The starting design is a 92-residue minibinder against 4-hydroxybenzoyl-CoA thioesterase from Novosphingobium, an enzyme that splits 4-hydroxybenzoyl-CoA into 4-hydroxybenzoate and coenzyme A. The structures and effects described here are all expected from a structure prediction model, not measured, and may not reflect real binding.

Target sequence: MIFETSTQVRFAHVDPAGIVFYPRYFEMVNGAVEDWFAQSLGASFKTMHIDGGYGTPTVKLEVTFLSPSRLGDELTIRITPRVLGRTSCHINVVFTGEGRDRLNADIVLVCMDLNDHKARPWPDFIREKIAAQLVEAPSQA

Starting design: HNPSKPPSLKIRIKIEIDSDGRAKIVIEFDYDKFPEDSNELFKIIFELLHKFIKSGDYTEEKIKELAEAIRKEFAKRGVYVEELIIVFKISQ

The binder holds on with three parts. Its second strand pairs with a target strand: binder residues 23, 25, 27 and 29 share backbone hydrogen bonds with target F65, V63, L61 and V59, and R22 does the same with L66. Between them, K24 forms a salt bridge with target E62. In the loop that follows, binder F34 sits among target P57, V59, V110, M112, K118 and A119. The binder's first helix then lies against the target helix that carries Y22, P23, F26 and E27. F42 and F46 supply much of the greasy contact there, while K43 pairs with E27 and K54 with D15.

The first mutant was I27F, in the middle of the binder's pairing strand. I27 shared backbone hydrogen bonds with target L61, but its side chain had no listed contact of its own. The swap is computed to be unfavorable, so the parent sequence stayed as it was. F27 kept the backbone pairing and its ring now touched L61, while binder E28 picked up a salt bridge with target K60. Those contacts look like gains, so they don't explain the result; the larger ring may simply be too bulky for this spot.

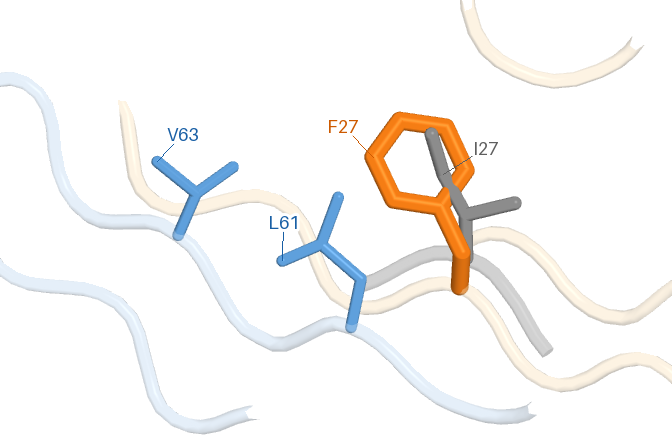
Close-up of I27F, with the old side chain in gray, the new one in orange and the target's L61 and V63 in blue. These views use one predicted model apiece and draw its polar contacts as dashes; the text counts only contacts that most of the models share.

Next came A23V+H50Q, one swap on the strand and one on the first helix. A23 met target F65 through backbone hydrogen bonds alone, and H50 rested against target F21 and Y22. Together the swaps are predicted to strengthen binding, and both were carried into the parent sequence. V23 kept the backbone pairing and added side-chain contact with F65. Q50 stayed against F21 and Y22 and gained a hydrogen bond to the backbone of Y22. A few contacts elsewhere were lost, including the one between binder I53 and Y22. Valine is larger and greasier than alanine, which probably suits F65, but the pair was never split, so neither swap can claim the credit.

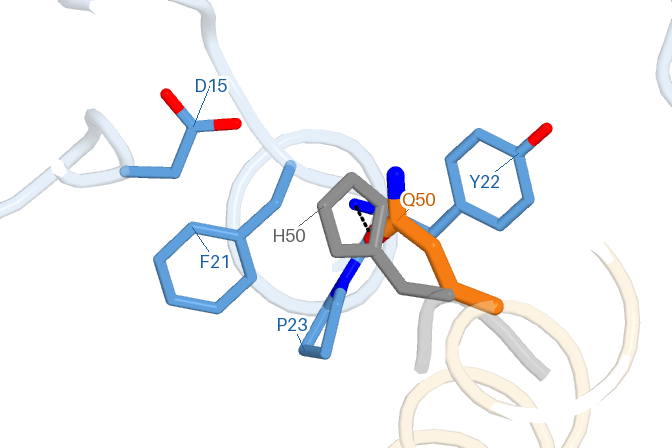
Close-up of H50Q, with the target's D15, F21, Y22 and P23 drawn.

The next mutant was R22V, at the start of the pairing strand. In this parent sequence, R22 made just light contact with target F65 and L66. The swap left predicted binding about level, and the parent sequence was kept. V22 touched T64, F65 and L66, again lightly, and binder F46 regained contact with F65. R22 had no acidic partner on the target, which may be why losing its charge cost so little.

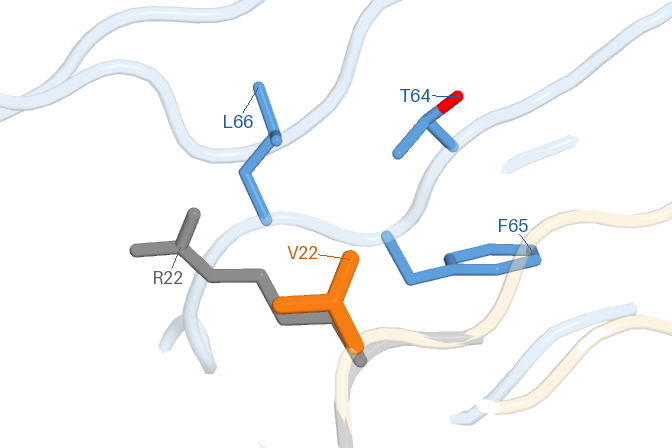
Close-up of R22V, with the target's T64, F65 and L66 drawn.

V23F+K24E changed two neighbors on the same strand. V23 paired with target F65 through its backbone and touched it with its side chain, while K24 lay along target E62 in a salt bridge. The modelled interaction gets weaker with both swaps in place, and the parent sequence was retained. F23 kept its backbone hydrogen bonds but lost the side-chain contact with F65, and E24 put a negative charge close to the negative E62. That repulsion is a likely contributor, though the two swaps came together and their shares can't be separated.

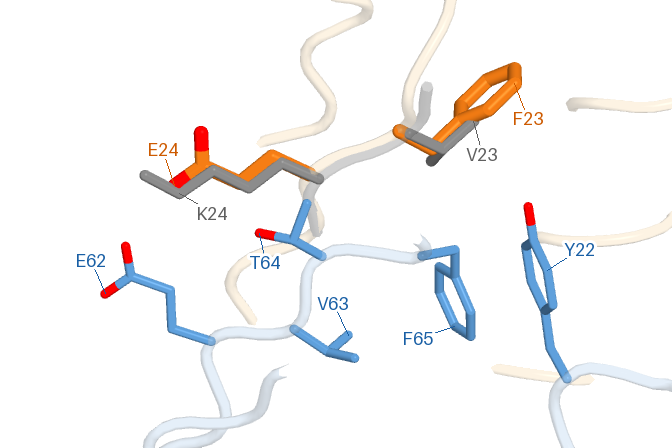
Close-up of V23F and K24E, with the target's Y22, E62, V63, T64 and F65 drawn.

F46L was a single swap on the binder's first helix. F46 lay against target Y22, P23, F26, L61 and V63, in the middle of the greasy patch. This mutant is predicted to boost binding, and L46 became part of the parent sequence. L46 held on to Y22, P23, F26 and L61 but let go of V63. Nearby, binder K43 moved from touching F26 to touching P23, and R22 now rested on L66. The contact list doesn't really account for the gain; perhaps a smaller greasy side chain fits this patch more comfortably than a ring.

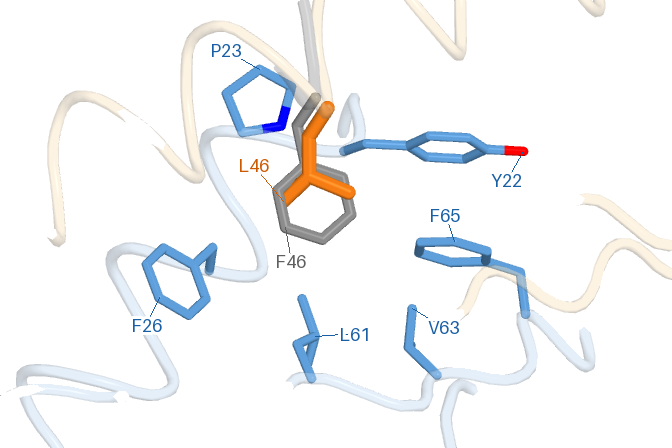
Close-up of F46L, with the target's Y22, P23, F26, L61, V63 and F65 drawn.

S19K+E47A paired a loop swap with a helix swap. S19 had no steady contact with the target, and E47 touched target P23. The combination is computed to be neutral, so the parent sequence carried on unchanged. K19 found no steady partner either, and A47 kept only a slight contact with P23. E47 had no charged partner on the target, so trimming it probably gave up little.

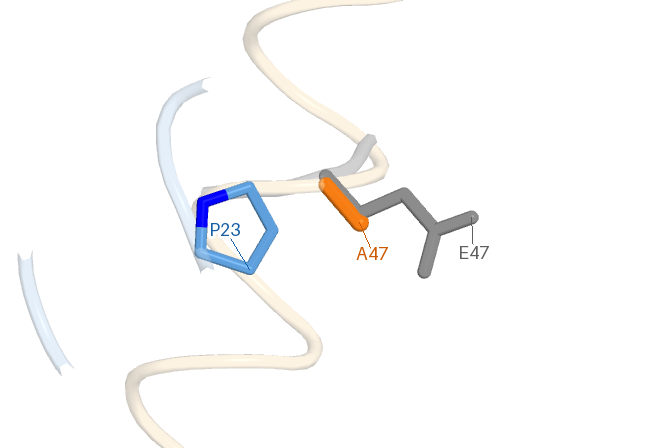
Close-up of E47A, with the target's P23 drawn.

K24N went back to the strand position facing target E62, where K24 made its salt bridge. Predicted binding came out about the same, and K24 stayed in the parent sequence. N24 gave up the salt bridge but formed hydrogen bonds to E62 and T64, plus one to the backbone of V63. A neutral, polar side chain can still satisfy an acid like E62, which may be why the exchange came out even.

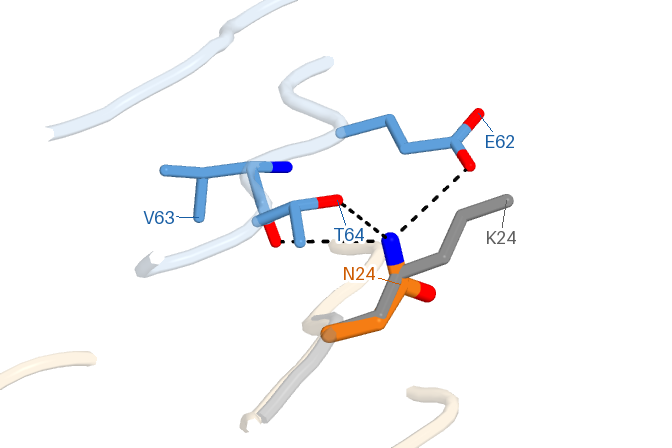
Close-up of K24N, with the target's E62, V63 and T64 drawn.

K33M was a swap in the loop after the strand, where K33 leaned on target H117. The effect is expected to be negligible, and the parent sequence was kept. M33 touched both H117 and K118, while binder F34 lost its contact with H117 and R22 its contact with L66. K33 had no acidic partner here, so a long, uncharged side chain may do the same job.

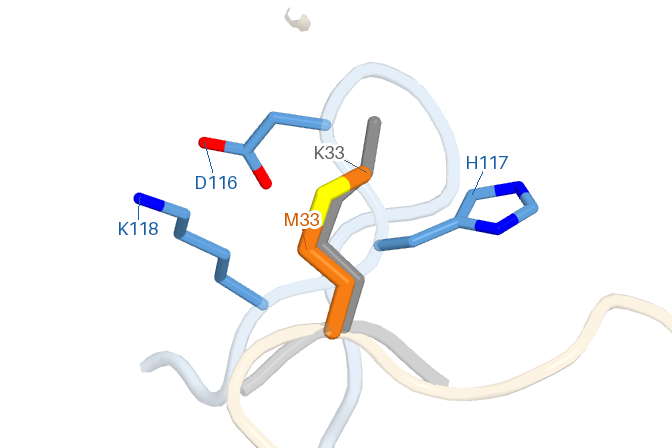
Close-up of K33M, with the target's D116, H117 and K118 drawn.

F29L sat at the far end of the strand pairing. F29 held target V59 through backbone hydrogen bonds, with no listed contact from its ring. The mutant is predicted to bind about as well as its parent sequence, which stayed in place. L29 kept the same backbone bonds, while binder R22 and E36 lost their contacts with L66 and H117. With the backbone doing the work at this position, the choice between two greasy side chains probably matters little.

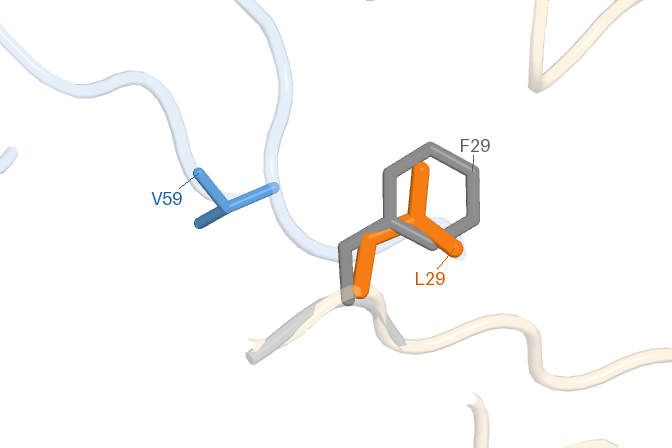
Close-up of F29L, with the target's V59 drawn.

D32S+N39L joined a loop swap to one at the start of the first helix. D32 made a salt bridge with target K118, and N39 touched target F26. No clear change in binding was predicted, and neither swap was kept. S32 had no steady contact, so the salt bridge was gone, whereas L39 touched N30 as well as F26. The added greasy contact may have offset the lost charge pair, but the two effects can't be told apart.

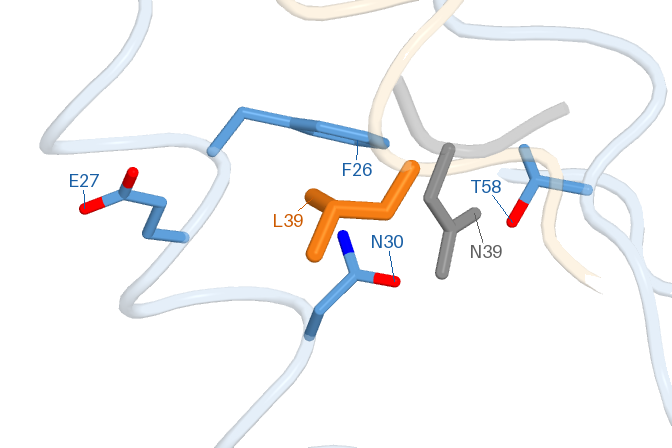
Close-up of N39L, with the target's F26, E27, N30 and T58 drawn.

K43I was made on the first helix, where K43 touched target P23 and E27 and formed a salt bridge with E27. The modelled interaction is neither stronger nor weaker, and K43 remained. I43 lost the charge pair but touched P23, F26 and E27. Elsewhere, binder V23 reached Y22, N39 gained a hydrogen bond to the backbone of T58, and R22 lost L66. Greasy contact with F26 plausibly made up for the missing salt bridge.

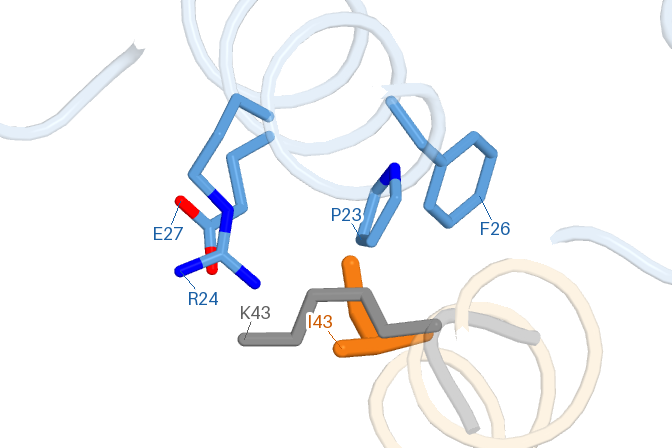
Close-up of K43I, with the target's P23, R24, F26 and E27 drawn.

R22V+E36D combined a strand swap with a loop swap. R22 now rested on target L66, and E36 touched target H117. The pair is computed to make no real difference, so the parent sequence held. V22 made light contact with T64, F65 and L66, and D36 formed a hydrogen bond to H117. Aspartate keeps the negative charge of glutamate, so it can probably still suit H117.

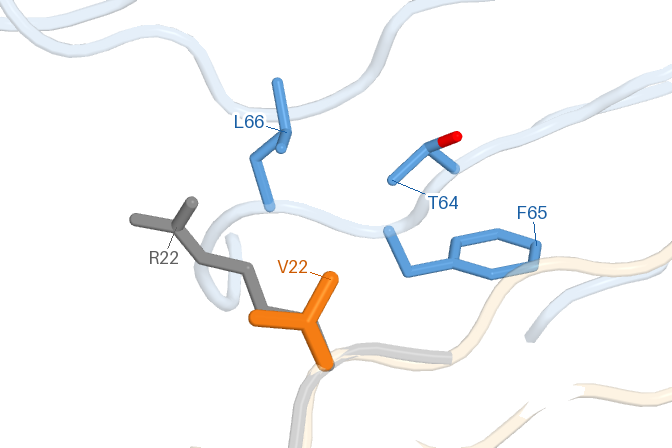
Close-up of R22V, made here together with E36D, with the target's T64, F65 and L66 drawn.

R22V was then made alone in the parent sequence that carries L46, with R22 again resting on target L66. Predicted binding held steady, and R22 stayed. V22 brushed T64, F65 and L66. As before, an arginine without an acidic partner seems to be easily replaced.

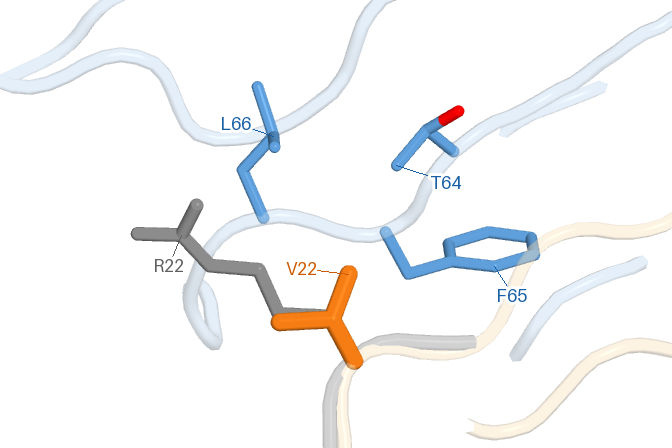
Close-up of R22V as a single swap, with the target's T64, F65 and L66 drawn.

I25L was another strand swap. I25 touched target Y22 and shared backbone hydrogen bonds with V63. This one is expected to leave binding roughly unchanged, and I25 was kept. L25 preserved the backbone pairing and touched V63 and F65 as well as Y22. Isoleucine and leucine are alike in size and greasiness, which likely explains the tie, though the extra contacts brought no predicted gain.

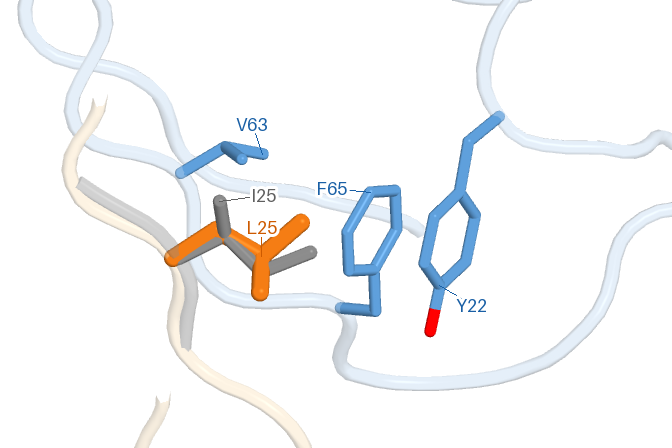
Close-up of I25L, with the target's Y22, V63 and F65 drawn.

K43I+R77Q repeated the helix swap and added one on the binder's second helix. K43 had its contacts with target P23 and E27, salt bridge included, and R77 had no steady contact with the target. The result is predicted to be on par with the parent sequence, which was left alone. I43 again touched P23, F26 and E27, and Q77 touched nothing steadily. The same trade of charge for greasy contact probably applies at 43.

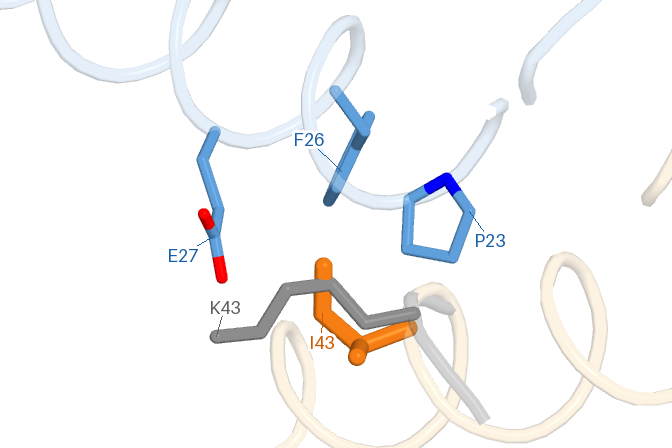
Close-up of K43I, made here together with R77Q, with the target's P23, F26 and E27 drawn.

The last mutant was R22V+F29L, with both swaps on the pairing strand. R22 rested on target L66, and F29 held V59 through its backbone. Predicted binding was again about equal, and the parent sequence stood. V22 touched T64, F65 and L66 lightly, and L29 kept the backbone bonds to V59. Neither side chain seems to carry much of the interface.

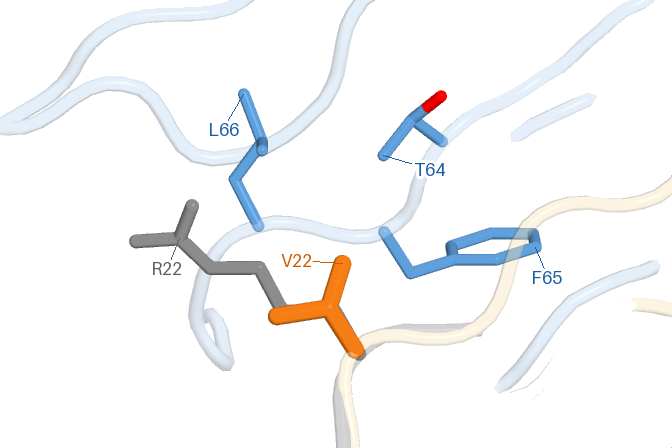
Close-up of R22V, made here together with F29L, with the target's T64, F65 and L66 drawn.

The overall best is therefore the parent sequence that came out of F46L. It differs from the starting design by A23V, H50Q and F46L, and is predicted to bind better than it.

Final design: HNPSKPPSLKIRIKIEIDSDGRVKIVIEFDYDKFPEDSNELFKIILELLQKFIKSGDYTEEKIKELAEAIRKEFAKRGVYVEELIIVFKISQ

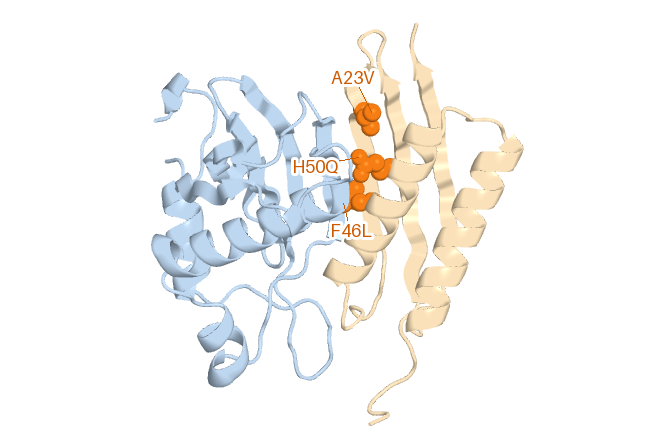
The whole final complex, with the target in pale blue, the binder in pale orange and the side chains that differ from the start as orange spheres.

So what does this target seem to want? First, a strand that pairs with its V59 to F65 stretch. The binder's 23, 25, 27 and 29 do this through their backbones, and the predictions favor modest greasy side chains there. Isoleucine and leucine tied at 25, as did phenylalanine and leucine at 29, but phenylalanine at 27 was unfavorable. Valine at 23 came in with a predicted gain, though alongside Q50.

Opposite target E62, position 24 should be positive or neutral and polar: lysine and asparagine came out level. Glutamate there is best avoided on charge grounds, though it was only tried together with V23F.

On the helix, the patch formed by Y22, P23, F26 and L61 wants greasy side chains, and leucine at 46 is favored over phenylalanine. Position 43 accepts either a lysine paired with E27 or an isoleucine touching F26. Glutamine at 50 adds a hydrogen bond to the backbone of Y22, with its share of the gain unproven. F34 and F42 make broad greasy contacts and were never varied, so keeping them is the cautious choice.

Positions 22 and 33 look tolerant, so they are better places to tune other properties than to look for stronger binding. And a longer contact list is a poor guide by itself: I27F added contacts and was predicted to be worse, while F46L lost one of its own and was predicted to be better.